The binder covers one face of a helix on its target, a PepSY domain-containing protein from Alphaproteobacteria, along with a neighbouring loop. It is a nanobody of 118 residues, numbered sequentially along the chain rather than by an antibody scheme. All structures and outcomes here are computed predictions, and none has been tested in an experiment.

The target's sequence: MRTLFAAAVVAALTLTAAPQAFASGVTLTPETEAAIRTKLTAEGYDVSKIKTEDGLYEAYVRTKDGKKQELFLDQTLTVVRTKTQN

The starting nanobody: EVQLVESGGGLVQPGGSLRLSCTASGMIFRIILMGWYRQAPGNQRELAATILGGGTTLYADSVKGRFTISRDKNTVYLQMNSLKPEDTAVYYCHLIARDRSGKPGNYWGQGTQVTVSS

Co-folded model of the target and the binder:
């Protein structure tokens, strides 16, 4: 089950269970977060937040020209989907 | 200036093995990851394997169980066993590192040819 509603649960400090927080796919650790952040920064993005969603890493970024994007990365840290907000 | 020096490519028969190596030199303060991408003719460059600064390894599904990545200081190795014709590609060393000021850099080697042919 997806944990989209677990974002609200994550904001609540009352749950310690890893509620389906670990969907299949990827695990976000300090090491993988640093790798993703550094990789995307080297590629010219301004990275604000990294989380997991639907078995992928999800990075909230801005391009050099200021456009907001959501980048989805698989277990190999490859961007497999991009969502641009205008 | 950061340089990546690759070696170990070549021609082998199916079922054979090769070991690639890549040494990073220059103004590197902290290695975030090192790894190998590959590109066959007509295809996009894809990750084969990478190793993070803390030792975590990541593999493409197509090479799991056959390839092993390791690192010693600034040198990354790719042990490629049970090679198949579909592993034929140019293999590129890849480095993400920070300099002393913390500025991230993305670096690529010139590539080494691996050909698996009967």
């Amino acid at each position: 089950m997806r944990t989209l509603f677990a974002a609200a649960v994550v904001a609540a400090l009352t749950l310690t269970a890893a509620p389906q927080a670990f969907a299949s796919g990827v695990t976000l650790t300090p090491e993988t977060e640093a790798a993703i952040r550094t990789k995307l920064t080297a590629e010219g993005y301004d990275v604000s937040k990294i989380k997991t969603e639907d078995g992928l890493y999800e990075a909230y970024v801005r391009t050099k020209d200021g456009k907001k994007q959501e980048l989805f990365l698989d277990q190999t840290l490859t961007v497999v989907r991009t969502k641009t907000q205008n | 200036e950061v340089q990546l020096v690759e070696s170990g490519g070549g021609l082998v028969q199916p079922g054979g093995s090769l070991r690639l190596s890549c040494t990073a030199s220059g103004m590197i303060f902290r290695i975030i990851l090192m790894g190998w991408y590959r590109q066959a003719p007509g295809n996009q460059r894809e990750l084969a394997a990478t190793i993070l600064g803390g030792g975590t390894t990541l593999y493409a599904d197509s090479v799991k169980g056959r390839f092993t990545i390791s690192r010693d200081k600034n040198t990354v190795y790719l042990q490629m066993n049970s090679l198949k014709p579909e592993d034929t590609a140019v293999y590129y060393c890849h480095l993400i590192a920070r300099d002393r000021s913390g500025k991230p850099g993305n670096y690529w080697g010139q590539g080494t040819q691996v050909t698996v042919s009967s």

The target's helix runs through Glu31 to Glu43, and its loop includes Gln75, Thr76 and Leu77. At the start, the binder's three variable loops, CDR1, CDR2 and CDR3, all meet the helix, while CDR2 and the framework reach the loop. Each trial edits the incumbent, the best design so far, and is judged against it.

What happens on changing arginine 98 to lysine, where the CDR3 arginine packs against the target's Thr38 and hydrogen-bonds to it? The predicted effect is positive, and this design becomes the incumbent. Lysine keeps the charge and the packing but loses the hydrogen bond, which suggests that the bond matters less than having a long side chain lying against Thr38.

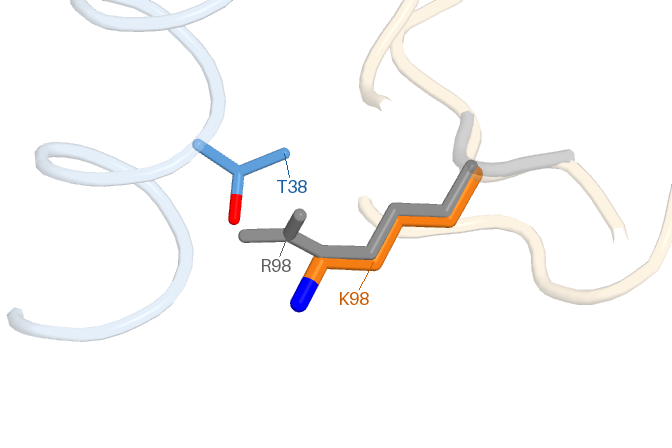
Arginine 98 to lysine beside the target's Thr38, with the old binder laid onto the new pose, the old side chain gray, the new one orange and the target blue. Dashes in these pictures mark polar contacts in a single prediction; only those that persist from model to model count as bonds in the text.

Also in CDR3, Ile96 rests on the target's Thr38 and Lys39. How does isoleucine 96 to tyrosine fare? It comes out far behind in the prediction. The binder has no reliable pose, probably because the aromatic ring needs more room than this spot against the helix offers.

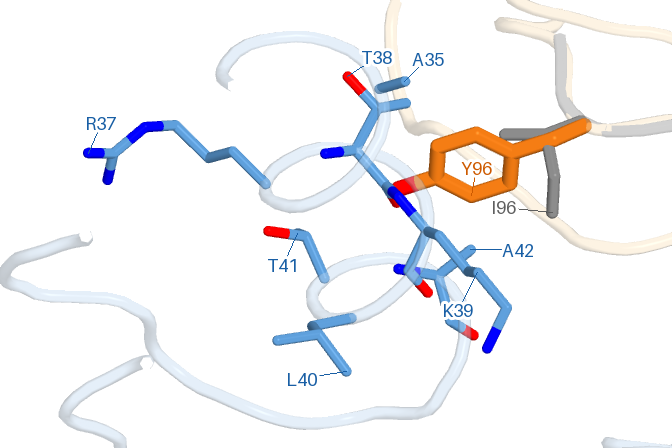
Isoleucine 96 to tyrosine, laid onto the earlier design's pose, near the target's Thr38 and Lys39.

What follows from pairing threonine 56 to valine with tyrosine 107 to glutamine? Thr56 in CDR2 hydrogen-bonds to the target's Glu31, while Tyr107 in CDR3 has no stable contact with the target. The predicted effect is strongly negative. Val56 still touches Glu31 but lacks a hydroxyl for the bond, and Gln107 makes no lasting contact. The lost bond is a plausible cause, though the edits are not separated.

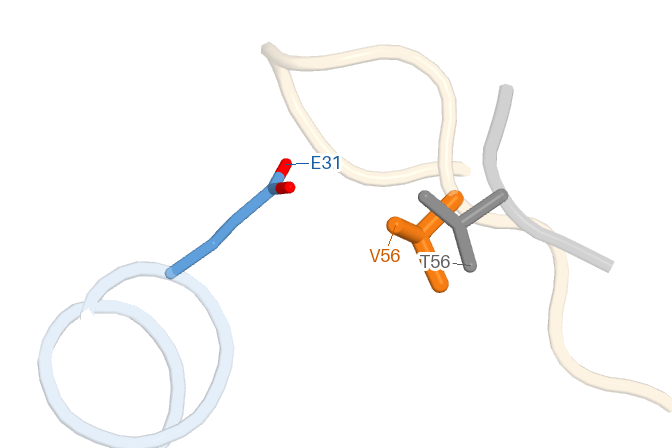
Threonine 56 to valine beside the target's Glu31.

Ile32 in CDR1 lies against the target's Ala35 and Thr38, and Ile96 against its Thr38 and Lys39. What do isoleucine 32 to serine and isoleucine 96 to glycine do together? The pair falls far behind in the prediction, with no convincing placement on the target. Both edits remove hydrophobic surface from the middle of the site, and either could be responsible.

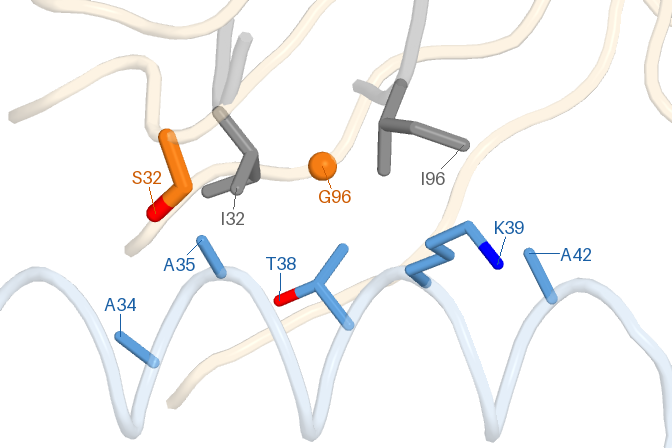
Isoleucine 32 to serine and isoleucine 96 to glycine near the target's Ala35, Thr38 and Lys39.

How about leucine 52 to tyrosine with glycine 105 to proline? Leu52 in CDR2 nestles against the target's Glu31, Thr32 and Ala35, and Gly105 in CDR3 grazes its Ala42. The predicted effect is large and negative, and the pose becomes uncertain. Tyrosine may fit poorly in leucine's place, or proline may force CDR3 into another shape.

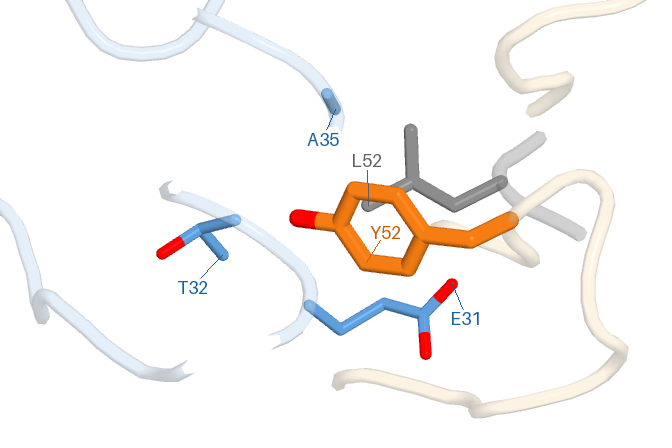
Leucine 52 to tyrosine beside the target's Glu31, Thr32 and Ala35.

What results from isoleucine 96 to valine plus lysine 98 to asparagine, when both old residues lean on the target's Thr38 and Ile96 also meets its Lys39? This design comes out behind in the prediction. Valine keeps the contacts of isoleucine, whereas the short asparagine only skims Thr38. That points toward lost reach at position 98, without proving it.

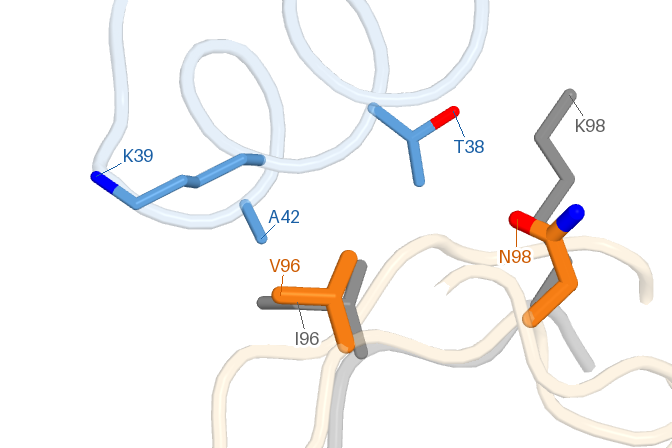
Isoleucine 96 to valine and lysine 98 to asparagine near the target's Thr38, Lys39 and Ala42.

Taken alone, what does isoleucine 32 to arginine do at the contact with the target's Ala35 and Thr38? Its predicted effect is sharply negative. No dependable pose emerges. Neither target residue can balance a charge, so the spot likely suits a compact hydrophobic side chain better.

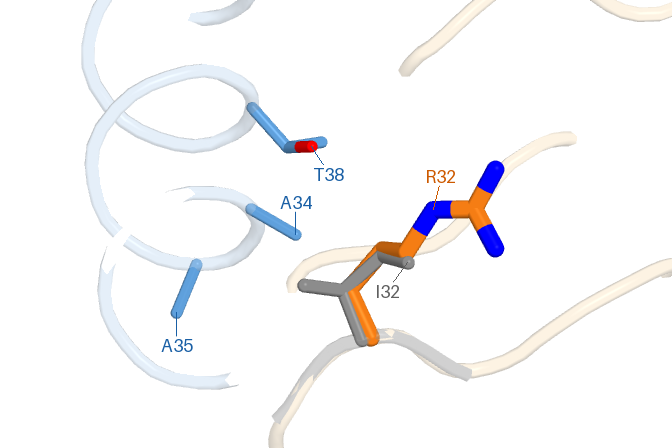
Isoleucine 32 to arginine, laid onto the earlier design's pose, near the target's Ala34, Ala35 and Thr38.

Thr56 hydrogen-bonds to the target's Glu31, and Pro104 in CDR3 sits on its Thr41 and Ala42. Where do threonine 56 to glutamate and proline 104 to tryptophan leave the design? They put it far behind in the prediction, without a settled pose. Glutamate would replace a hydrogen-bond donor with a charge that repels Glu31, and tryptophan would put a large ring in a small residue's place. Either could account for the loss.

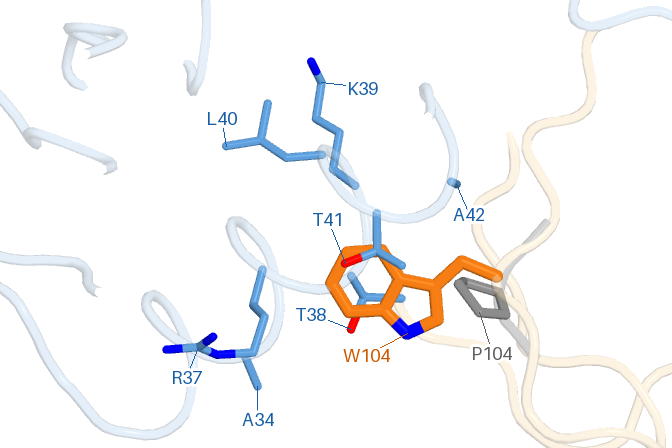
Proline 104 to tryptophan, laid onto the earlier design's pose, near the target's Thr38, Thr41 and Ala42.

What comes of leucine 33 to phenylalanine, at a CDR1 position that only brushes the target's Ala35 and Leu77? The predicted effect is negative. Phenylalanine does pack against Leu77, and the binder's Asp61 gains a hydrogen bond to the target's Gln75. These contacts do not explain the result, and they show that added contact need not mean a better design.

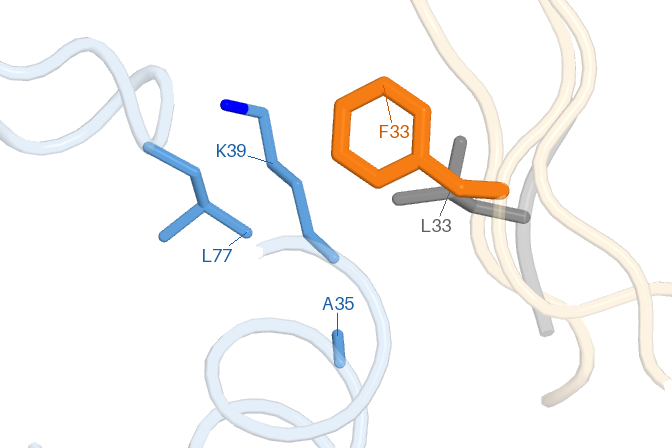
Leucine 33 to phenylalanine near the target's Ala35, Lys39 and Leu77.

Gly54 in CDR2 hydrogen-bonds to the target's Glu31 through its backbone. What is the effect of glycine 54 to histidine? The variant comes out far behind in the prediction and has no trustworthy pose. Histidine could in principle make the same backbone bond, so the cause is unclear; its ring may be awkward in this turn.

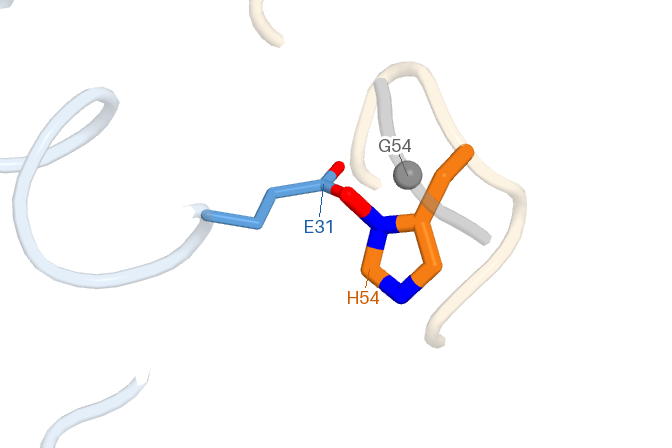
Glycine 54 to histidine beside the target's Glu31.

How does proline 104 to valine play out against the target's Thr41 and Ala42, where the proline rests? The predicted effect is heavily negative, and the binder cannot be placed with confidence. Valine is close to proline in size, so what matters may be the ring's shape and its restraint on the CDR3 backbone.

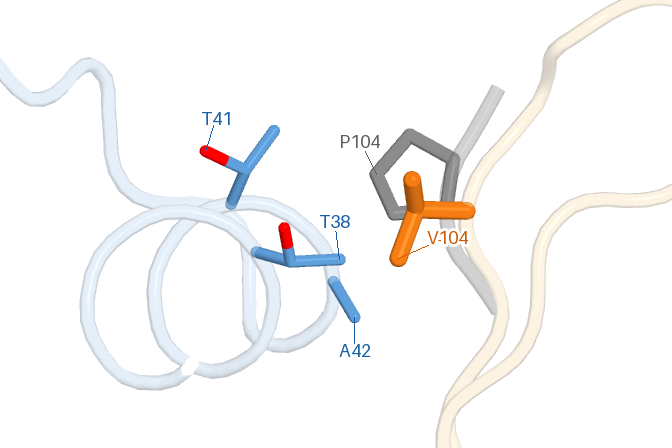
Proline 104 to valine, laid onto the earlier design's pose, near the target's Thr38, Thr41 and Ala42.

What about threonine 57 to arginine, at a CDR2 position with no persistent target contact? It comes out ahead in the prediction and joins Lys98 in the new incumbent. The arginine makes no persistent contact either, so the interface offers no direct explanation. An effect on the shape of CDR2 is one possibility.

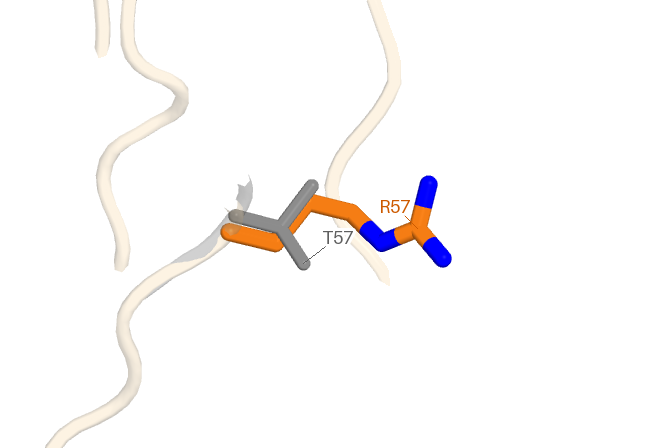
Threonine 57 to arginine, with no target residue close enough to be drawn.

Gly54 has its backbone bond to the target's Glu31, and Asn106 in CDR3 lies on the target's Ala42. What happens with glycine 54 to arginine and asparagine 106 to glutamine? The predicted effect is about neutral, and the incumbent stays. Arg54 keeps the bond and adds packing on Glu31, while Gln106 lightly touches the target's Lys39, Ala42 and Glu43. Glycine is thus not essential at 54, where a flexible, positive side chain may suit the glutamate better than histidine does.

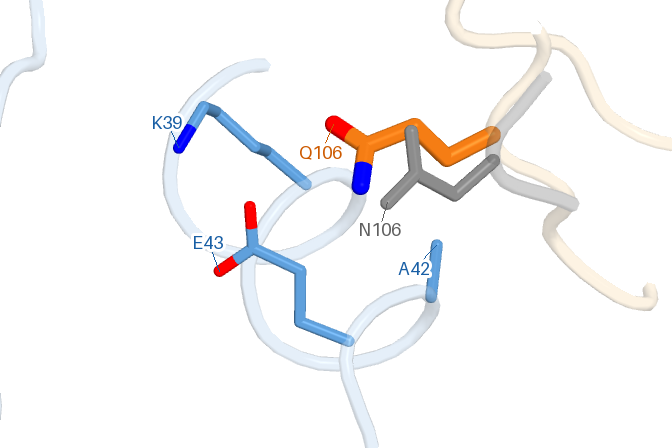
Asparagine 106 to glutamine near the target's Lys39, Ala42 and Glu43.

How does the design respond to leucine 52 to isoleucine with asparagine 106 to arginine? Here Leu52 contacts the target's Glu31 and Ala35, and Asn106 its Ala42. In the prediction the pair lands far behind, leaving the pose in doubt. Isoleucine branches closer to the backbone and may not fit as leucine does, while arginine could be repelled by the target's Lys39. The trial cannot tell these apart.

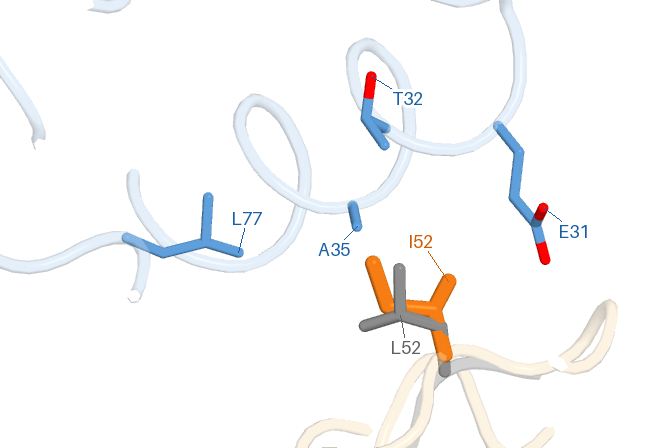
Leucine 52 to isoleucine near the target's Glu31, Thr32, Ala35 and Leu77.

In CDR2, Leu58 packs against the target's Leu77, and the backbone of Tyr59 hydrogen-bonds to the target's Gln75. What do leucine 58 to isoleucine and tyrosine 59 to serine bring? Their predicted effect is positive, and both are carried forward. Both contacts survive, as a backbone bond need not depend on the side chain, and the binder's Leu52 now also meets the target's Thr32. CDR2 may be seated more snugly, though neither edit can be credited alone.

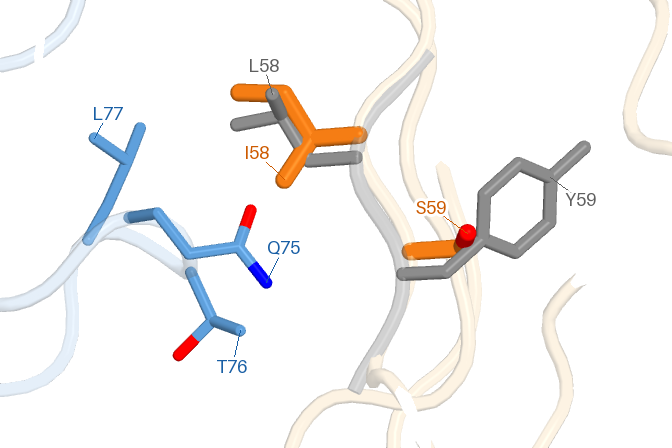
Leucine 58 to isoleucine and tyrosine 59 to serine beside the target's Gln75, Thr76 and Leu77.

What changes with glycine 55 to aspartate and asparagine 106 to glutamine? In the incumbent, Gly55 of CDR2 makes a backbone hydrogen bond to the target's Glu31, and Asn106 just reaches the target's Ala42 and Glu43. The design comes out roughly level in the prediction and is not kept. Asp55 preserves the bond, perhaps with its charge turned away from Glu31, and Gln106 again only grazes Lys39, Ala42 and Glu43.

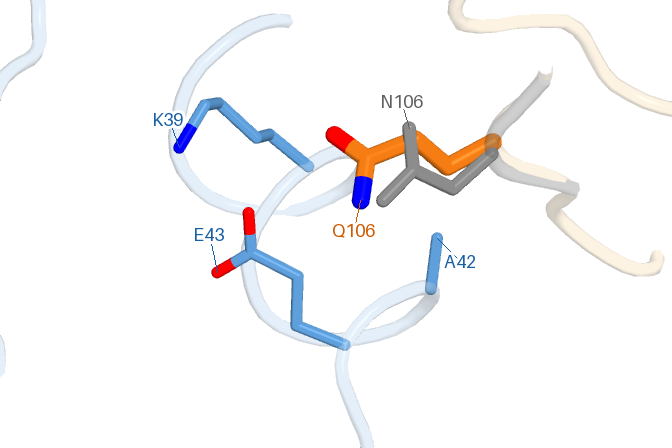
Asparagine 106 to glutamine beside the target's Lys39, Ala42 and Glu43.

Pro104 now covers the target's Thr38, Thr41 and Ala42. How does proline 104 to serine compare? The predicted effect is negative, though milder than with valine. Serine holds on to Thr41 and Ala42 but loses Thr38. A small residue seems to be accommodated here, yet without matching proline's fit or stiffness.

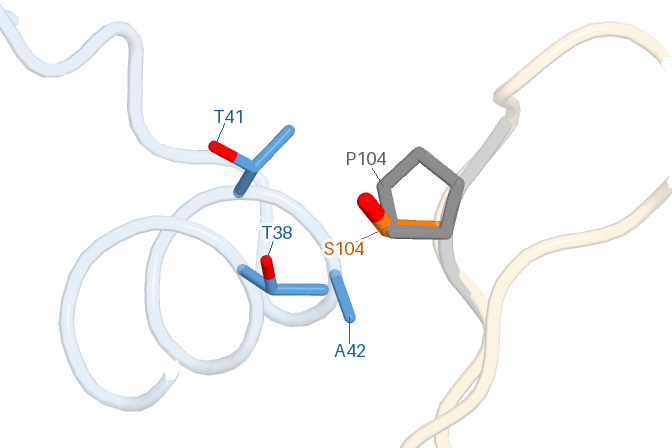
Proline 104 to serine beside the target's Thr38, Thr41 and Ala42.

What does leucine 52 to asparagine do where leucine packs on the target's Glu31, Thr32 and Ala35? It ends up far behind in the prediction. The binder adopts a different pose, in which Asn52 has no steady hold on the target. Asparagine is similar in size but polar, so leucine's hydrophobic surface probably helps anchor the binder.

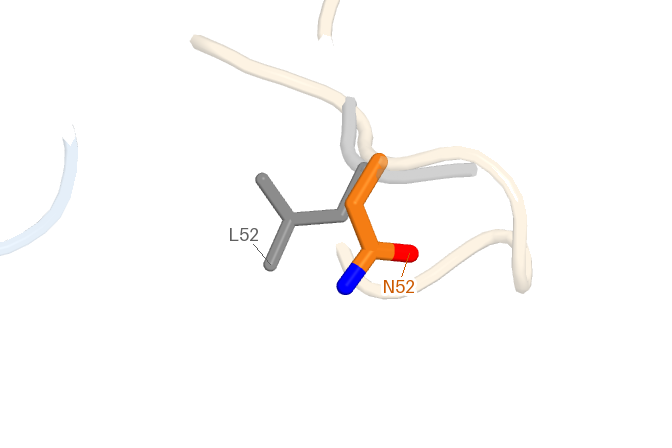
Leucine 52 to asparagine, with the old binder laid onto the new pose and no target residue close enough to be drawn.

Ile96 packs on the target's Thr38 and Lys39, and Asn106 lightly touches its Ala42 and Glu43. What is the result of isoleucine 96 to valine with asparagine 106 to glutamate? The pair comes out ahead in the prediction and becomes the incumbent. Val96 keeps the same contacts, and Glu106 packs against Glu43 despite their like charges. The nearby Lys39 might offset the repulsion, but the contacts do not clearly explain the gain, and neither edit is isolated.

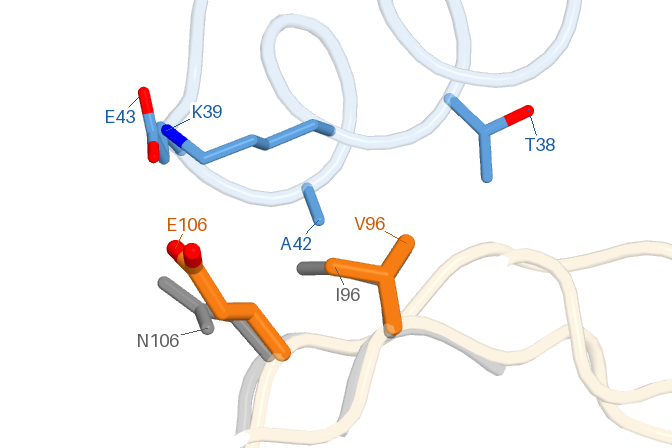
Isoleucine 96 to valine and asparagine 106 to glutamate near the target's Thr38, Lys39, Ala42 and Glu43.

That incumbent is the best design overall, far ahead of the start in the prediction and with a confidently modelled interface. It carries Arg57, Ile58, Ser59, Val96, Lys98 and Glu106.

Its sequence: EVQLVESGGGLVQPGGSLRLSCTASGMIFRIILMGWYRQAPGNQRELAATILGGGTRISADSVKGRFTISRDKNTVYLQMNSLKPEDTAVYYCHLVAKDRSGKPGEYWGQGTQVTVSS

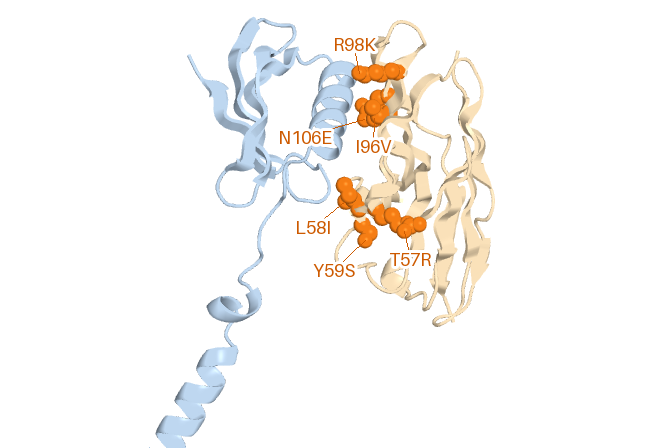
The whole final complex, with the target pale blue, the binder pale orange and the side chains that differ from the start as orange spheres.

What does this target want from a binder? Along the helix, the predictions favor closely fitting hydrophobic side chains: isoleucine at 32 against the target's Ala35 and Thr38, leucine at 52 against its Glu31, Thr32 and Ala35, valine or isoleucine at 96 against its Thr38 and Lys39, and proline at 104 against its Thr41 and Ala42. At 98 they favor lysine, long enough to lie on Thr38.

The target's Glu31 takes hydrogen bonds from the binder's backbone at 54 and 55 and from Thr56, whose hydroxyl appears worth keeping. On the target's loop, the favored design sets Leu47 and Ile58 against Thr76, with Ile58 also on Leu77, and bonds the backbone of Ser59 to Gln75. Arg57 is favored for no visible reason, and Glu106 only in company with Val96.

The predictions argue against aromatic rings at 33, 54 and 96, arginine at 32, asparagine at 52 and replacing Pro104. Designs that replace Thr56 or shorten Lys98 also fare poorly, though only paired edits test those changes. The modelled gains come from mostly conservative swaps at the interface and from changes at its edges.